# Worked Questions on a Nanobody Against Hydroxymethylglutaryl-CoA Reductase

The target is hydroxymethylglutaryl-CoA reductase from Chloroflexota, possibly a single domain of it.

Target sequence: MKIPGFILKRLYVKSSLRRVPGGFQFQLRNSLGSGYAKRVLPLKIDAFTVLPGKTSFEVDGKSTNFEDVDESTPFTLGMNKTTTIRCEYNDLSSGLHTIEMSFEVAGLGILSFNFSDFIE

Starting nanobody, the first incumbent: EVQLVESGGGLVQAGGSLRLSCAASGRTSSINSMGWFRQAPGKERTFVARIFLRVGIAYYADSVKGRFTISRDNAKNTVYLQMNSLKPEDTAIYYCAASSRDIFSEDFDYWGQGTQVTVSS

Backbone model:
């Protein structure tokens, strides 16, 4: 049975959604256990899909674009590591927004979760 | 190198309750989650419940949601399955399982011997 989205939602660091130069960012922190995905799909913001190449993740000072993730360069969630997701998207209005993350896991298919949070 | 030992199975009337225990021993520090599966005679083994040990969050098969509760005692390396409002359809061998694998994997790499639960009508 695939891990449910409401469990994966626990990865999101509450109140980490914030504006940065060129767009916005949020954070994931993994206390569930180590995991990796061979592909990360484009983010959805209020059901709008962000263009490929506009989103990256950073862990331990190393940044990787979503479009560069593959089996040789996977999206990895290390135990107790904070992963910062940065998105080049400036049209995010102040208020409540829903963001959906989706990953492709080998042998299992697509796992997804969403969260809603306020951005100033 | 992880051993799992189930206990608490038995015969119970429909509508009754039973609590299963699973004690883990060996190299338990690598385990990120534990769960319960069940197998009725002549059927495939099916998922019942899973708990992530560090955070204590859990999820369930739809057939047991609201009736069964998985819980943990990390100091004892033990998980429990509280089974309430039991039905004859819950009759099965219940297996404890543990995973040290990737959290996205459905696979459990350690299994107990099973404990029989029989629910009479």
């Amino acid at each position: 049975m695939k891990i449910p989205g409401f469990i994966l939602k626990r990865l999101y660091v509450k109140s980490s959604l914030r504006r940065v130069p060129g767009g916005f960012q949020f954070q994931l922190r993994n206390s569930l256990g180590s995991g990796y995905a061979k592909r990360v799909l484009p983010l959805k913001i209020d059901a709008f899909t962000v263009l490929p190449g506009k989103t990256s993740f950073e862990v331990d000072g190393k940044s990787t674009n979503f479009e560069d993730v593959d089996e040789s360069t996977p999206f990895t969630l290390g135990m107790n590591k904070t992963t910062t997701i940065r998105c080049e998207y400036n049209d995010l209005s102040s208020g409540l927004h829903t963001i959906e993350m989706s990953f492709e896991v080998a042998g299992l298919g697509i796992l997804s979760f969403n969260f809603s949070d306020f951005i100033e | 190198e992880v051993q799992l030992v189930e206990s608490g199975g038995g015969l119970v009337q429909a509508g009754g309750s039973l609590r299963l225990s699973c004690a883990a021993s060996g190299r338990t520090s690598s385990i990120n989650s534990m769960g319960w599966f069940r197998q009725a005679p002549g059927k495939e083994r099916t998922f019942v419940a899973r708990i992530f040990l560090r955070v204590g969050i859990a999820y369930y098969a739809d057939s047991v949601k609201g009736r069964f509760t998985i819980s943990r005692d990390n100091a004892k390396n033990t998980v429990y399955l509280q089974m309430n409002s039991l039905k004859p359809e819950d009759t099965a061998i219940y297996y404890c399982a543990a995973s040290s694998r990737d959290i996205f994997s459905e696979d459990f790499d350690y299994w107990g011997q099973g404990t029989q639960v029989t629910v009479s009508s």

Every structure below, and every gain, loss or tie, is a computational estimate, not a measurement. Residues are numbered sequentially along each chain.

## Val55→Leu

Q: Position 55 lies in the nanobody's CDR2. The swap Val55→Leu keeps the side chain hydrophobic and makes it slightly larger. How does the mutant compare with the incumbent?

A: It ranks about level, so the starting design remains the incumbent. Val55 sits against the target's Ser31, and Leu55 reaches both Ser31 and Leu32. Elsewhere, the binder's Phe104 loses its contact with the target's Phe103. The small gain and the small loss may roughly cancel.

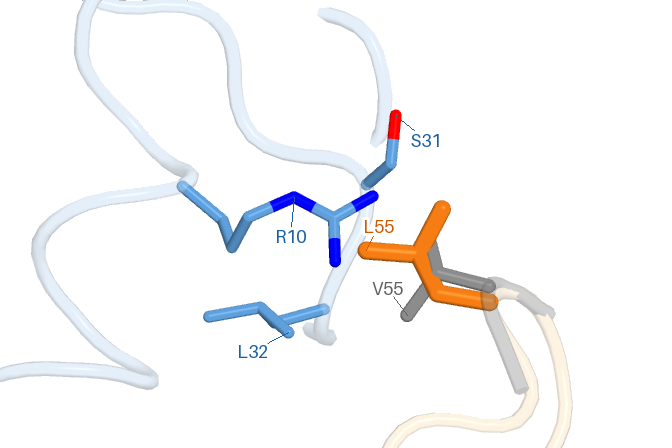
Close-up of Val55→Leu, with the old side chain in gray, the new one in orange and the target's Arg10, Ser31 and Leu32 in blue. In every panel, a dashed line is a polar contact in that particular model; the text follows the consensus of the predictions, so the two can differ.

## Phe52→Ile + Asp102→Asn

Q: Two swaps arrive together. Phe52→Ile, in CDR2, trades an aromatic ring for a smaller aliphatic chain. Asp102→Asn, in CDR3, removes a negative charge at nearly constant size. What does the pair do?

A: The modelled interface improves by a large margin, and this mutant becomes the incumbent. The contacts alone don't explain it. Phe52 touches the target's Ile3, Ile7 and Leu32, while Ile52 keeps only Leu32. Asn102 holds what Asp102 had: contact with Gly35 and Tyr36, and a side-chain hydrogen bond to the backbone of Tyr36. Other binder residues lose a little, as Val55 leaves Ser31, Ile57 leaves Leu32 and Tyr59 leaves Phe6. Shedding a charge while keeping the hydrogen bond may help, but the swaps came together and neither can be given the credit.

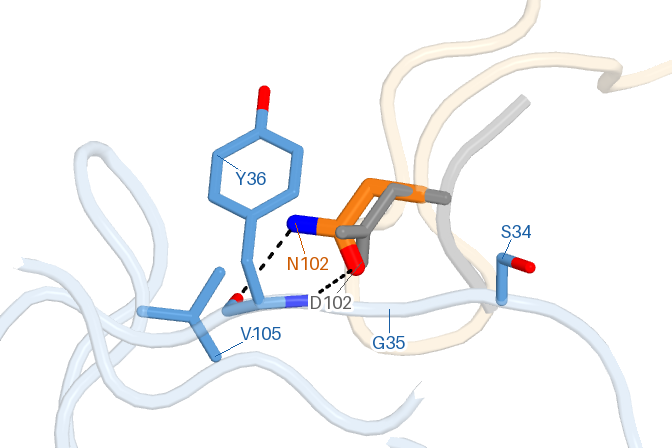
Close-up of Asp102→Asn, with the target's Ser34, Gly35, Tyr36 and Val105.

## Phe104→Ile

Q: Phe104 is in CDR3. The swap Phe104→Ile keeps the position hydrophobic but removes its aromatic ring. Does the mutant hold its rank?

A: No, it falls far behind in the prediction, and the incumbent stays. In the incumbent, Phe104 is surrounded by the target's Leu8, Leu11, Gly35, Tyr36, Leu77, Phe103 and Leu111, a largely greasy setting. With Ile104, the model no longer places the nanobody with confidence, so there are no new contacts to read. A likely reason is that isoleucine is smaller and lacks the ring, and so fills this site less well.

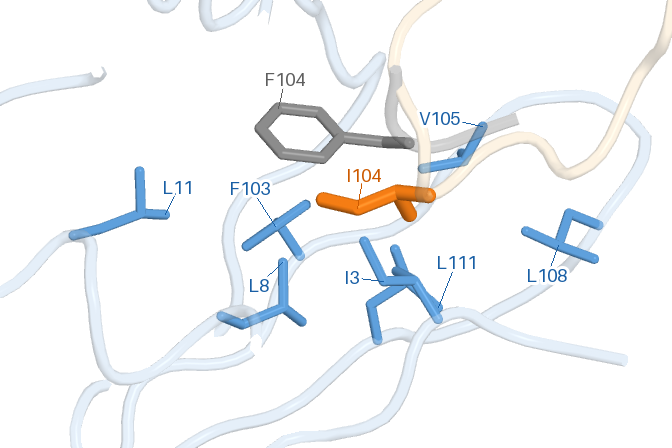
Close-up of Phe104→Ile, the mutant laid onto the earlier design's pose, with the target's Ile3, Leu8, Leu11, Phe103, Val105, Leu108 and Leu111.

## Ile57→Val

Q: Position 57 is another hydrophobic site in CDR2. Ile57→Val shortens the side chain slightly. Is the smaller residue a cost or a benefit?

A: A benefit: the mutant ranks higher and becomes the incumbent. Ile57 lies against the target's Phe6, Ile7 and Arg10, while Val57 keeps Ile7 and Arg10 but gives up Phe6. A lost contact doesn't account for a gain, so the contacts leave this result unexplained. They do show that the smaller hydrophobic side chain still covers most of the same patch.

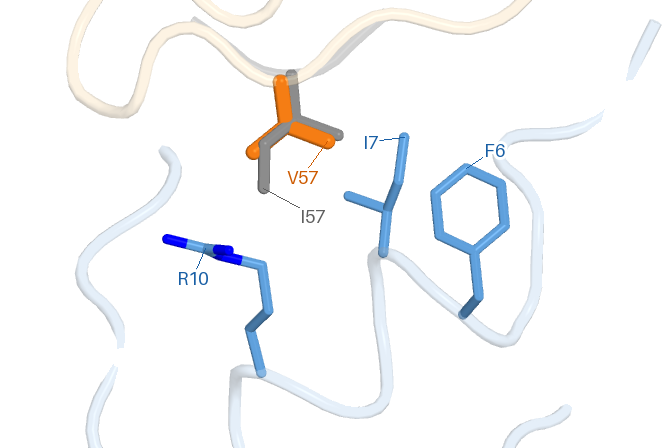
Close-up of Ile57→Val, with the target's Phe6, Ile7 and Arg10.

## Asn102→Asp + Ile103→Thr

Q: Two neighbours in CDR3 change at once. Asn102→Asp brings back a negative charge, and Ile103→Thr replaces a greasy side chain with a more polar one. Where does the double mutant land?

A: Far below the incumbent, which is retained. Before the swaps, Asn102 contacts the target's Gly35 and Tyr36 and its side chain hydrogen-bonds to the backbone of Tyr36. Ile103 rests on Leu32, Gly33 and Ser34, and its own backbone pairs with that of Ser34. Afterwards the model offers no trustworthy placement. The restored charge, the added polarity or both could be responsible, and this mutant can't separate them.

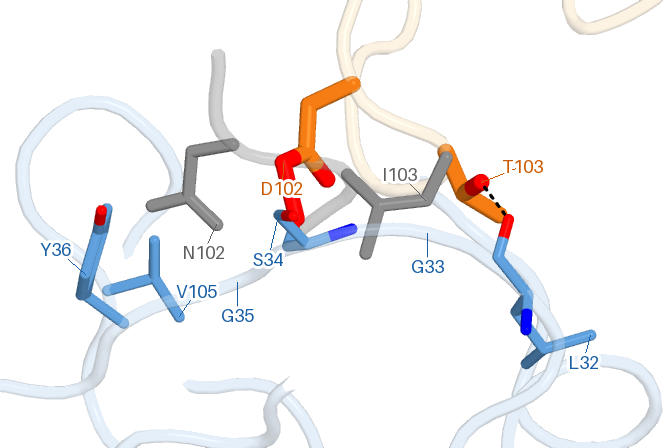
Close-up of Asn102→Asp and Ile103→Thr, with the target's Leu32, Gly33, Ser34, Gly35, Tyr36 and Val105.

## Arg54→Ser

Q: Arg54, in CDR2, is long and positively charged. Arg54→Ser leaves a short, neutral, polar side chain. Does losing so much of the residue matter?

A: Hardly at all: the score puts the two designs about level, and the incumbent stays. Arg54 lies along the target's Ser31 and Met79. Ser54 loses that packing, but its side chain hydrogen-bonds to the backbone of Ser31 and Leu32. One kind of contact seems to stand in for the other.

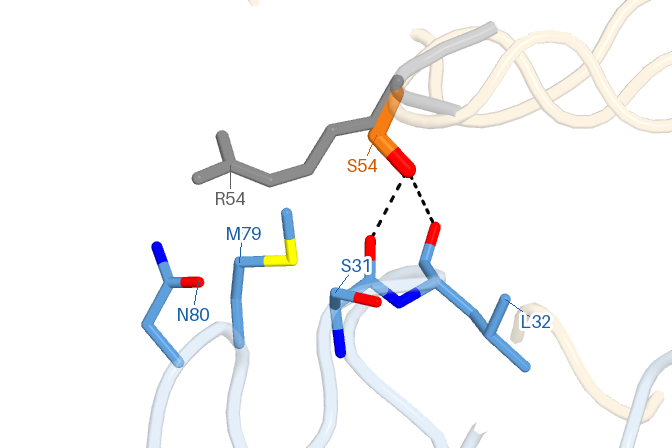
Close-up of Arg54→Ser, with the target's Ser31, Leu32, Met79 and Asn80.

## Tyr59→Val + Asn102→Gln

Q: Tyr59→Val, at the end of CDR2, swaps a large aromatic residue for a small aliphatic one. Asn102→Gln, in CDR3, keeps the amide but lengthens the side chain. Can the interface absorb both?

A: The prediction says not. The mutant is greatly inferior by the score, and the incumbent is kept. Tyr59 covers the target's Met1, Lys2, Ile3, Pro4 and Ile7, while Asn102 contacts Gly35 and Tyr36 and hydrogen-bonds to the backbone of Tyr36. Once both are changed, the modelled pose is no longer reliable. Valine is probably too small to cover what tyrosine covers, and glutamine may be too long for its site, but the shares of blame stay unknown.

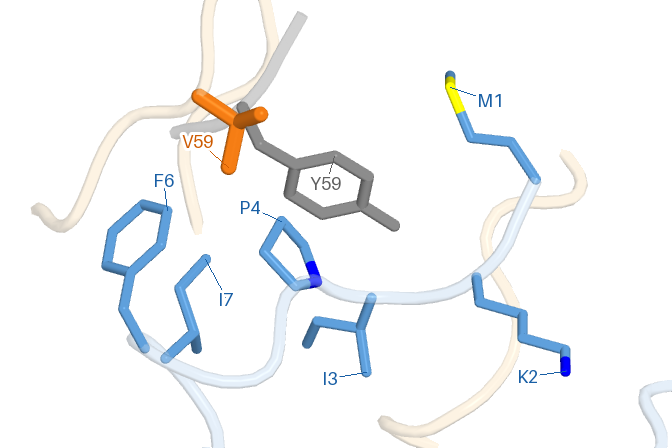
Close-up of Tyr59→Val, with the target's Met1, Lys2, Ile3, Pro4, Phe6 and Ile7.

## Asn102→His

Q: This time position 102 changes alone. Asn102→His puts a bulkier ring, still polar, in place of the amide. Does the ring serve as well?

A: It doesn't. The modelled interface deteriorates sharply, and the incumbent stands. His102 still lies against the target's Gly35 and Tyr36, but the hydrogen bond to the backbone of Tyr36 is gone. Nearby, the binder's Phe104 gains Val105 while Ile103 loses its packing against Ser34. The missing hydrogen bond is a plausible main cause, since the contacts with Gly35 and Tyr36 survive.

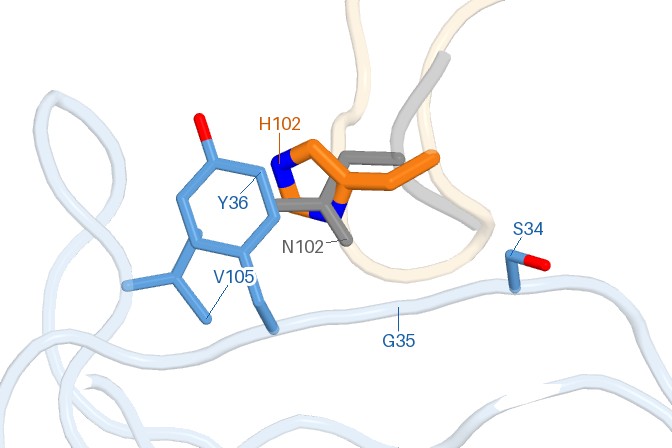
Close-up of Asn102→His, with the target's Ser34, Gly35, Tyr36 and Val105.

## Glu106→Asp

Q: Glu106 is an acidic residue in CDR3. Glu106→Asp keeps the negative charge on a shorter side chain. Is the reach missed?

A: Apparently not, for the mutant comes out ahead in the prediction and becomes the incumbent. Glu106 hydrogen-bonds through its side chain to the backbone of the target's Met1, and packs against Met1 and Leu108. Asp106 keeps the hydrogen bond and the contact with Leu108 but gives up the packing on Met1. The shorter acid evidently retains the polar link, though the contacts don't show why it should score better.

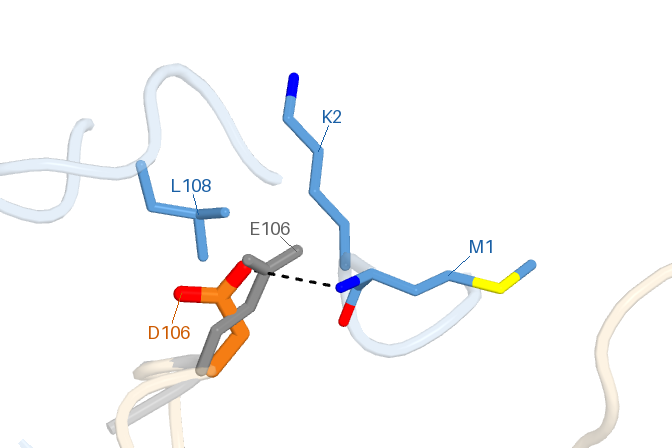
Close-up of Glu106→Asp, with the target's Met1, Lys2 and Leu108.

## Asp106→Ser

Q: The same position changes again. Asp106→Ser keeps a small polar side chain but removes the negative charge. Is being small and polar enough?

A: No, this mutant ranks lower, and Asp106 stays in the incumbent. Ser106 still touches the target's Leu108, but the side-chain hydrogen bond to the backbone of Met1 disappears. The loss of that bond, along with the acid's charge, probably explains the decline.

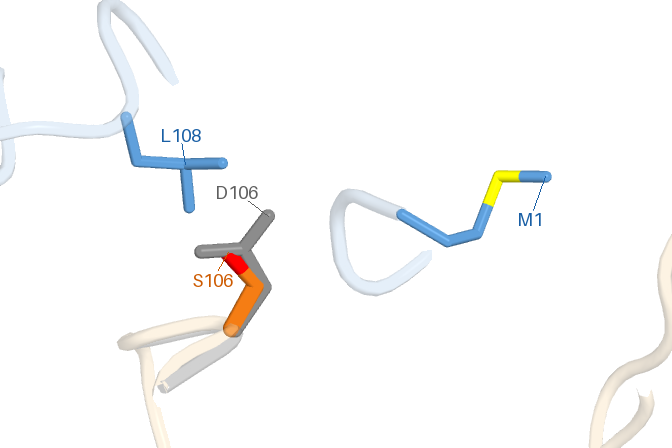
Close-up of Asp106→Ser, with the target's Met1 and Leu108.

## Arg101→Trp

Q: Arg101 is in CDR3, at the margin of the interface. Arg101→Trp exchanges a charged chain for a large aromatic one. Does a bigger, greasier residue help here?

A: The mutant is inferior by the score, and the incumbent remains. Arg101 has only a marginal contact with the target's Ser34, whereas Trp101 settles against Tyr36. The swap therefore adds packing and still loses ground, which the contacts don't explain.

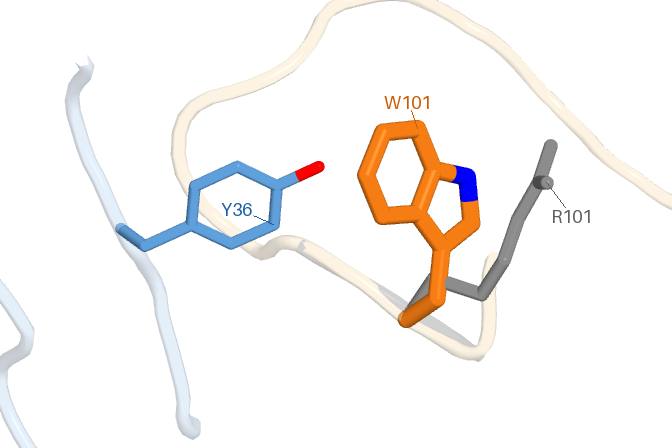
Close-up of Arg101→Trp, with the target's Tyr36.

## Arg101→Asn

Q: At the same position, Arg101→Asn gives a shorter, neutral, polar side chain. Is the arginine's charge needed?

A: It seems not to be, as the mutant and the incumbent are nearly tied and the incumbent stays. Asn101, like Arg101, only grazes the target's Ser34. With so little contact before or after, a neutral result is unsurprising.

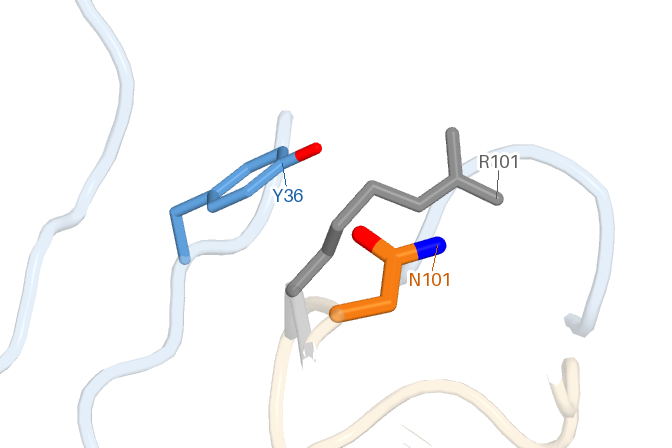
Close-up of Arg101→Asn, with the target's Tyr36.

## Phe104→Tyr

Q: Phe104→Tyr, in CDR3, keeps the aromatic ring and adds a hydroxyl group. Is the ring alone sufficient?

A: It isn't: the mutant drops far below the incumbent, which is kept. Tyr104 still contacts the target's Leu8, Gly35, Tyr36, Phe103 and Leu111, but it loses Leu11 and Leu77. A polar hydroxyl probably suits this greasy site poorly.

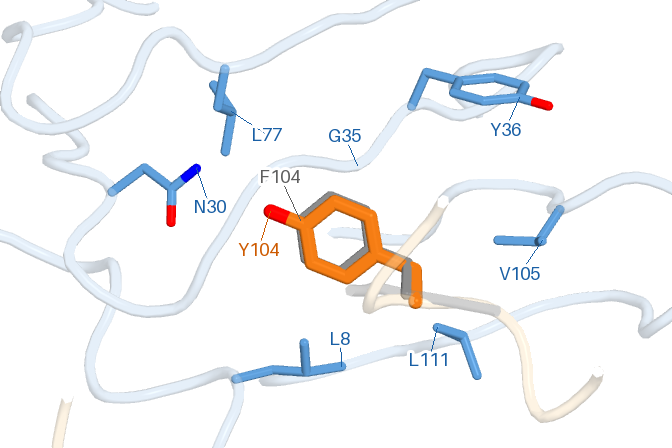
Close-up of Phe104→Tyr, with the target's Leu8, Asn30, Gly35, Tyr36, Leu77, Val105 and Leu111.

## Arg50→Trp

Q: Arg50 lies at the start of CDR2, on the edge of the contact area. Arg50→Trp replaces its charge with a bulky aromatic ring. Is this edge forgiving?

A: Not of tryptophan. The prediction places the mutant far behind, and the incumbent holds. Arg50 makes only a faint contact with the target's Ile3, yet with Trp50 the model loses its confident placement altogether. So slight a contact can't explain so large a drop; tryptophan's bulk may be disruptive, but that is a guess.

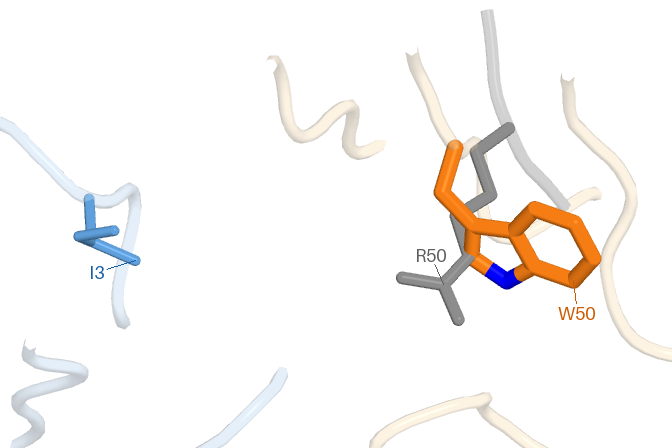
Close-up of Arg50→Trp, with the target's Ile3.

## Arg54→Ser, with Asp106 in place

Q: Arg54→Ser returns in CDR2, now on an incumbent that carries Asp106. Does the new background change the answer?

A: It doesn't: the two designs again rank about equal, and the incumbent is unchanged. Arg54 now packs against the target's Met79 only. Ser54 gives that up and its side chain hydrogen-bonds to the backbone of Ser31 and Leu32. As before, the exchange looks roughly even.

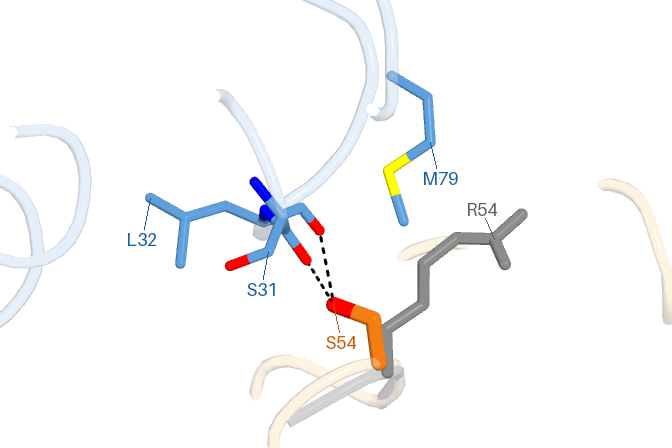
Close-up of Arg54→Ser, with the target's Ser31, Leu32 and Met79.

## Val55→Thr

Q: Val55→Thr, in CDR2, keeps the size and shape of the side chain similar but adds a polar hydroxyl. Does so modest a swap register?

A: It registers strongly, as the modelled interface deteriorates by a wide margin and the incumbent stays. Val55 rests against the target's Ser31; with Thr55 there is no dependable pose to compare. Added polarity is the likeliest reason, though Val55's single modest contact doesn't account for the size of the fall.

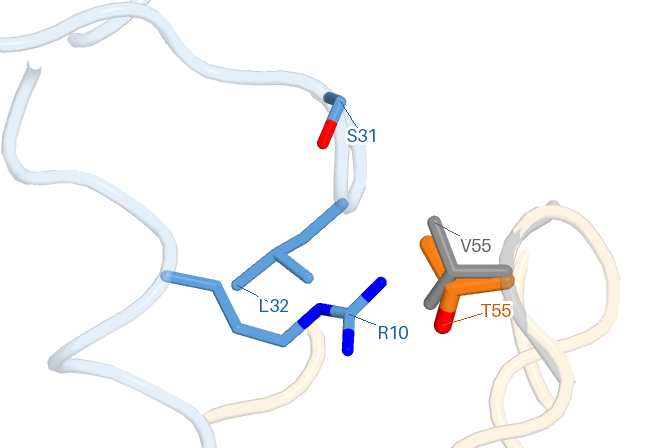
Close-up of Val55→Thr, the mutant laid onto the earlier design's pose, with the target's Arg10, Ser31 and Leu32.

## The Final Design

The last incumbent is the best design overall. It carries Phe52→Ile, Asp102→Asn, Ile57→Val and Glu106→Asp, and it ranks far higher than the start in the prediction.

Final nanobody sequence: EVQLVESGGGLVQAGGSLRLSCAASGRTSSINSMGWFRQAPGKERTFVARIILRVGVAYYADSVKGRFTISRDNAKNTVYLQMNSLKPEDTAIYYCAASSRNIFSDDFDYWGQGTQVTVSS

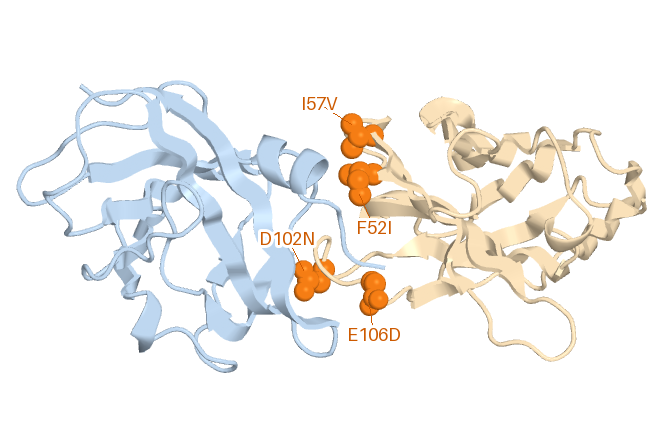
The whole final complex, with the target in pale blue, the binder in pale orange and the side chains that differ from the start as orange spheres.

## What This Target Wants From a Binder

The predictions favor a CDR3 built around Phe104. Its site, lined by the target's Leu8, Leu11, Leu77, Phe103 and Leu111, wants a ring that is both aromatic and free of polar groups: isoleucine and tyrosine both rank far lower.

Next to it, position 102 favors asparagine, whose side chain hydrogen-bonds to the backbone of the target's Tyr36. Histidine alone is much worse. Aspartate and glutamine look doubtful, but each was tried only alongside another swap. The same caution covers Ile103, where a greasy side chain over Leu32, Gly33 and Ser34 is the safer choice. Position 106 wants a short acid that can hydrogen-bond to the backbone of Met1; aspartate ranks above glutamate, and serine falls behind.

In CDR2, position 55 should stay hydrophobic, since valine and leucine score alike and threonine does badly. Valine is preferred to isoleucine at position 57, against Ile7 and Arg10. Tyr59 covers Met1 through Pro4 and Ile7 and is best kept, although its replacement was never tested alone. Ile52 belongs to a successful pair, so its own merit is unproven.

Position 54 tolerates arginine or serine, and position 101 arginine or asparagine. Tryptophan is best avoided at positions 50 and 101, because added bulk at the margins costs more in these predictions than any new contact repays.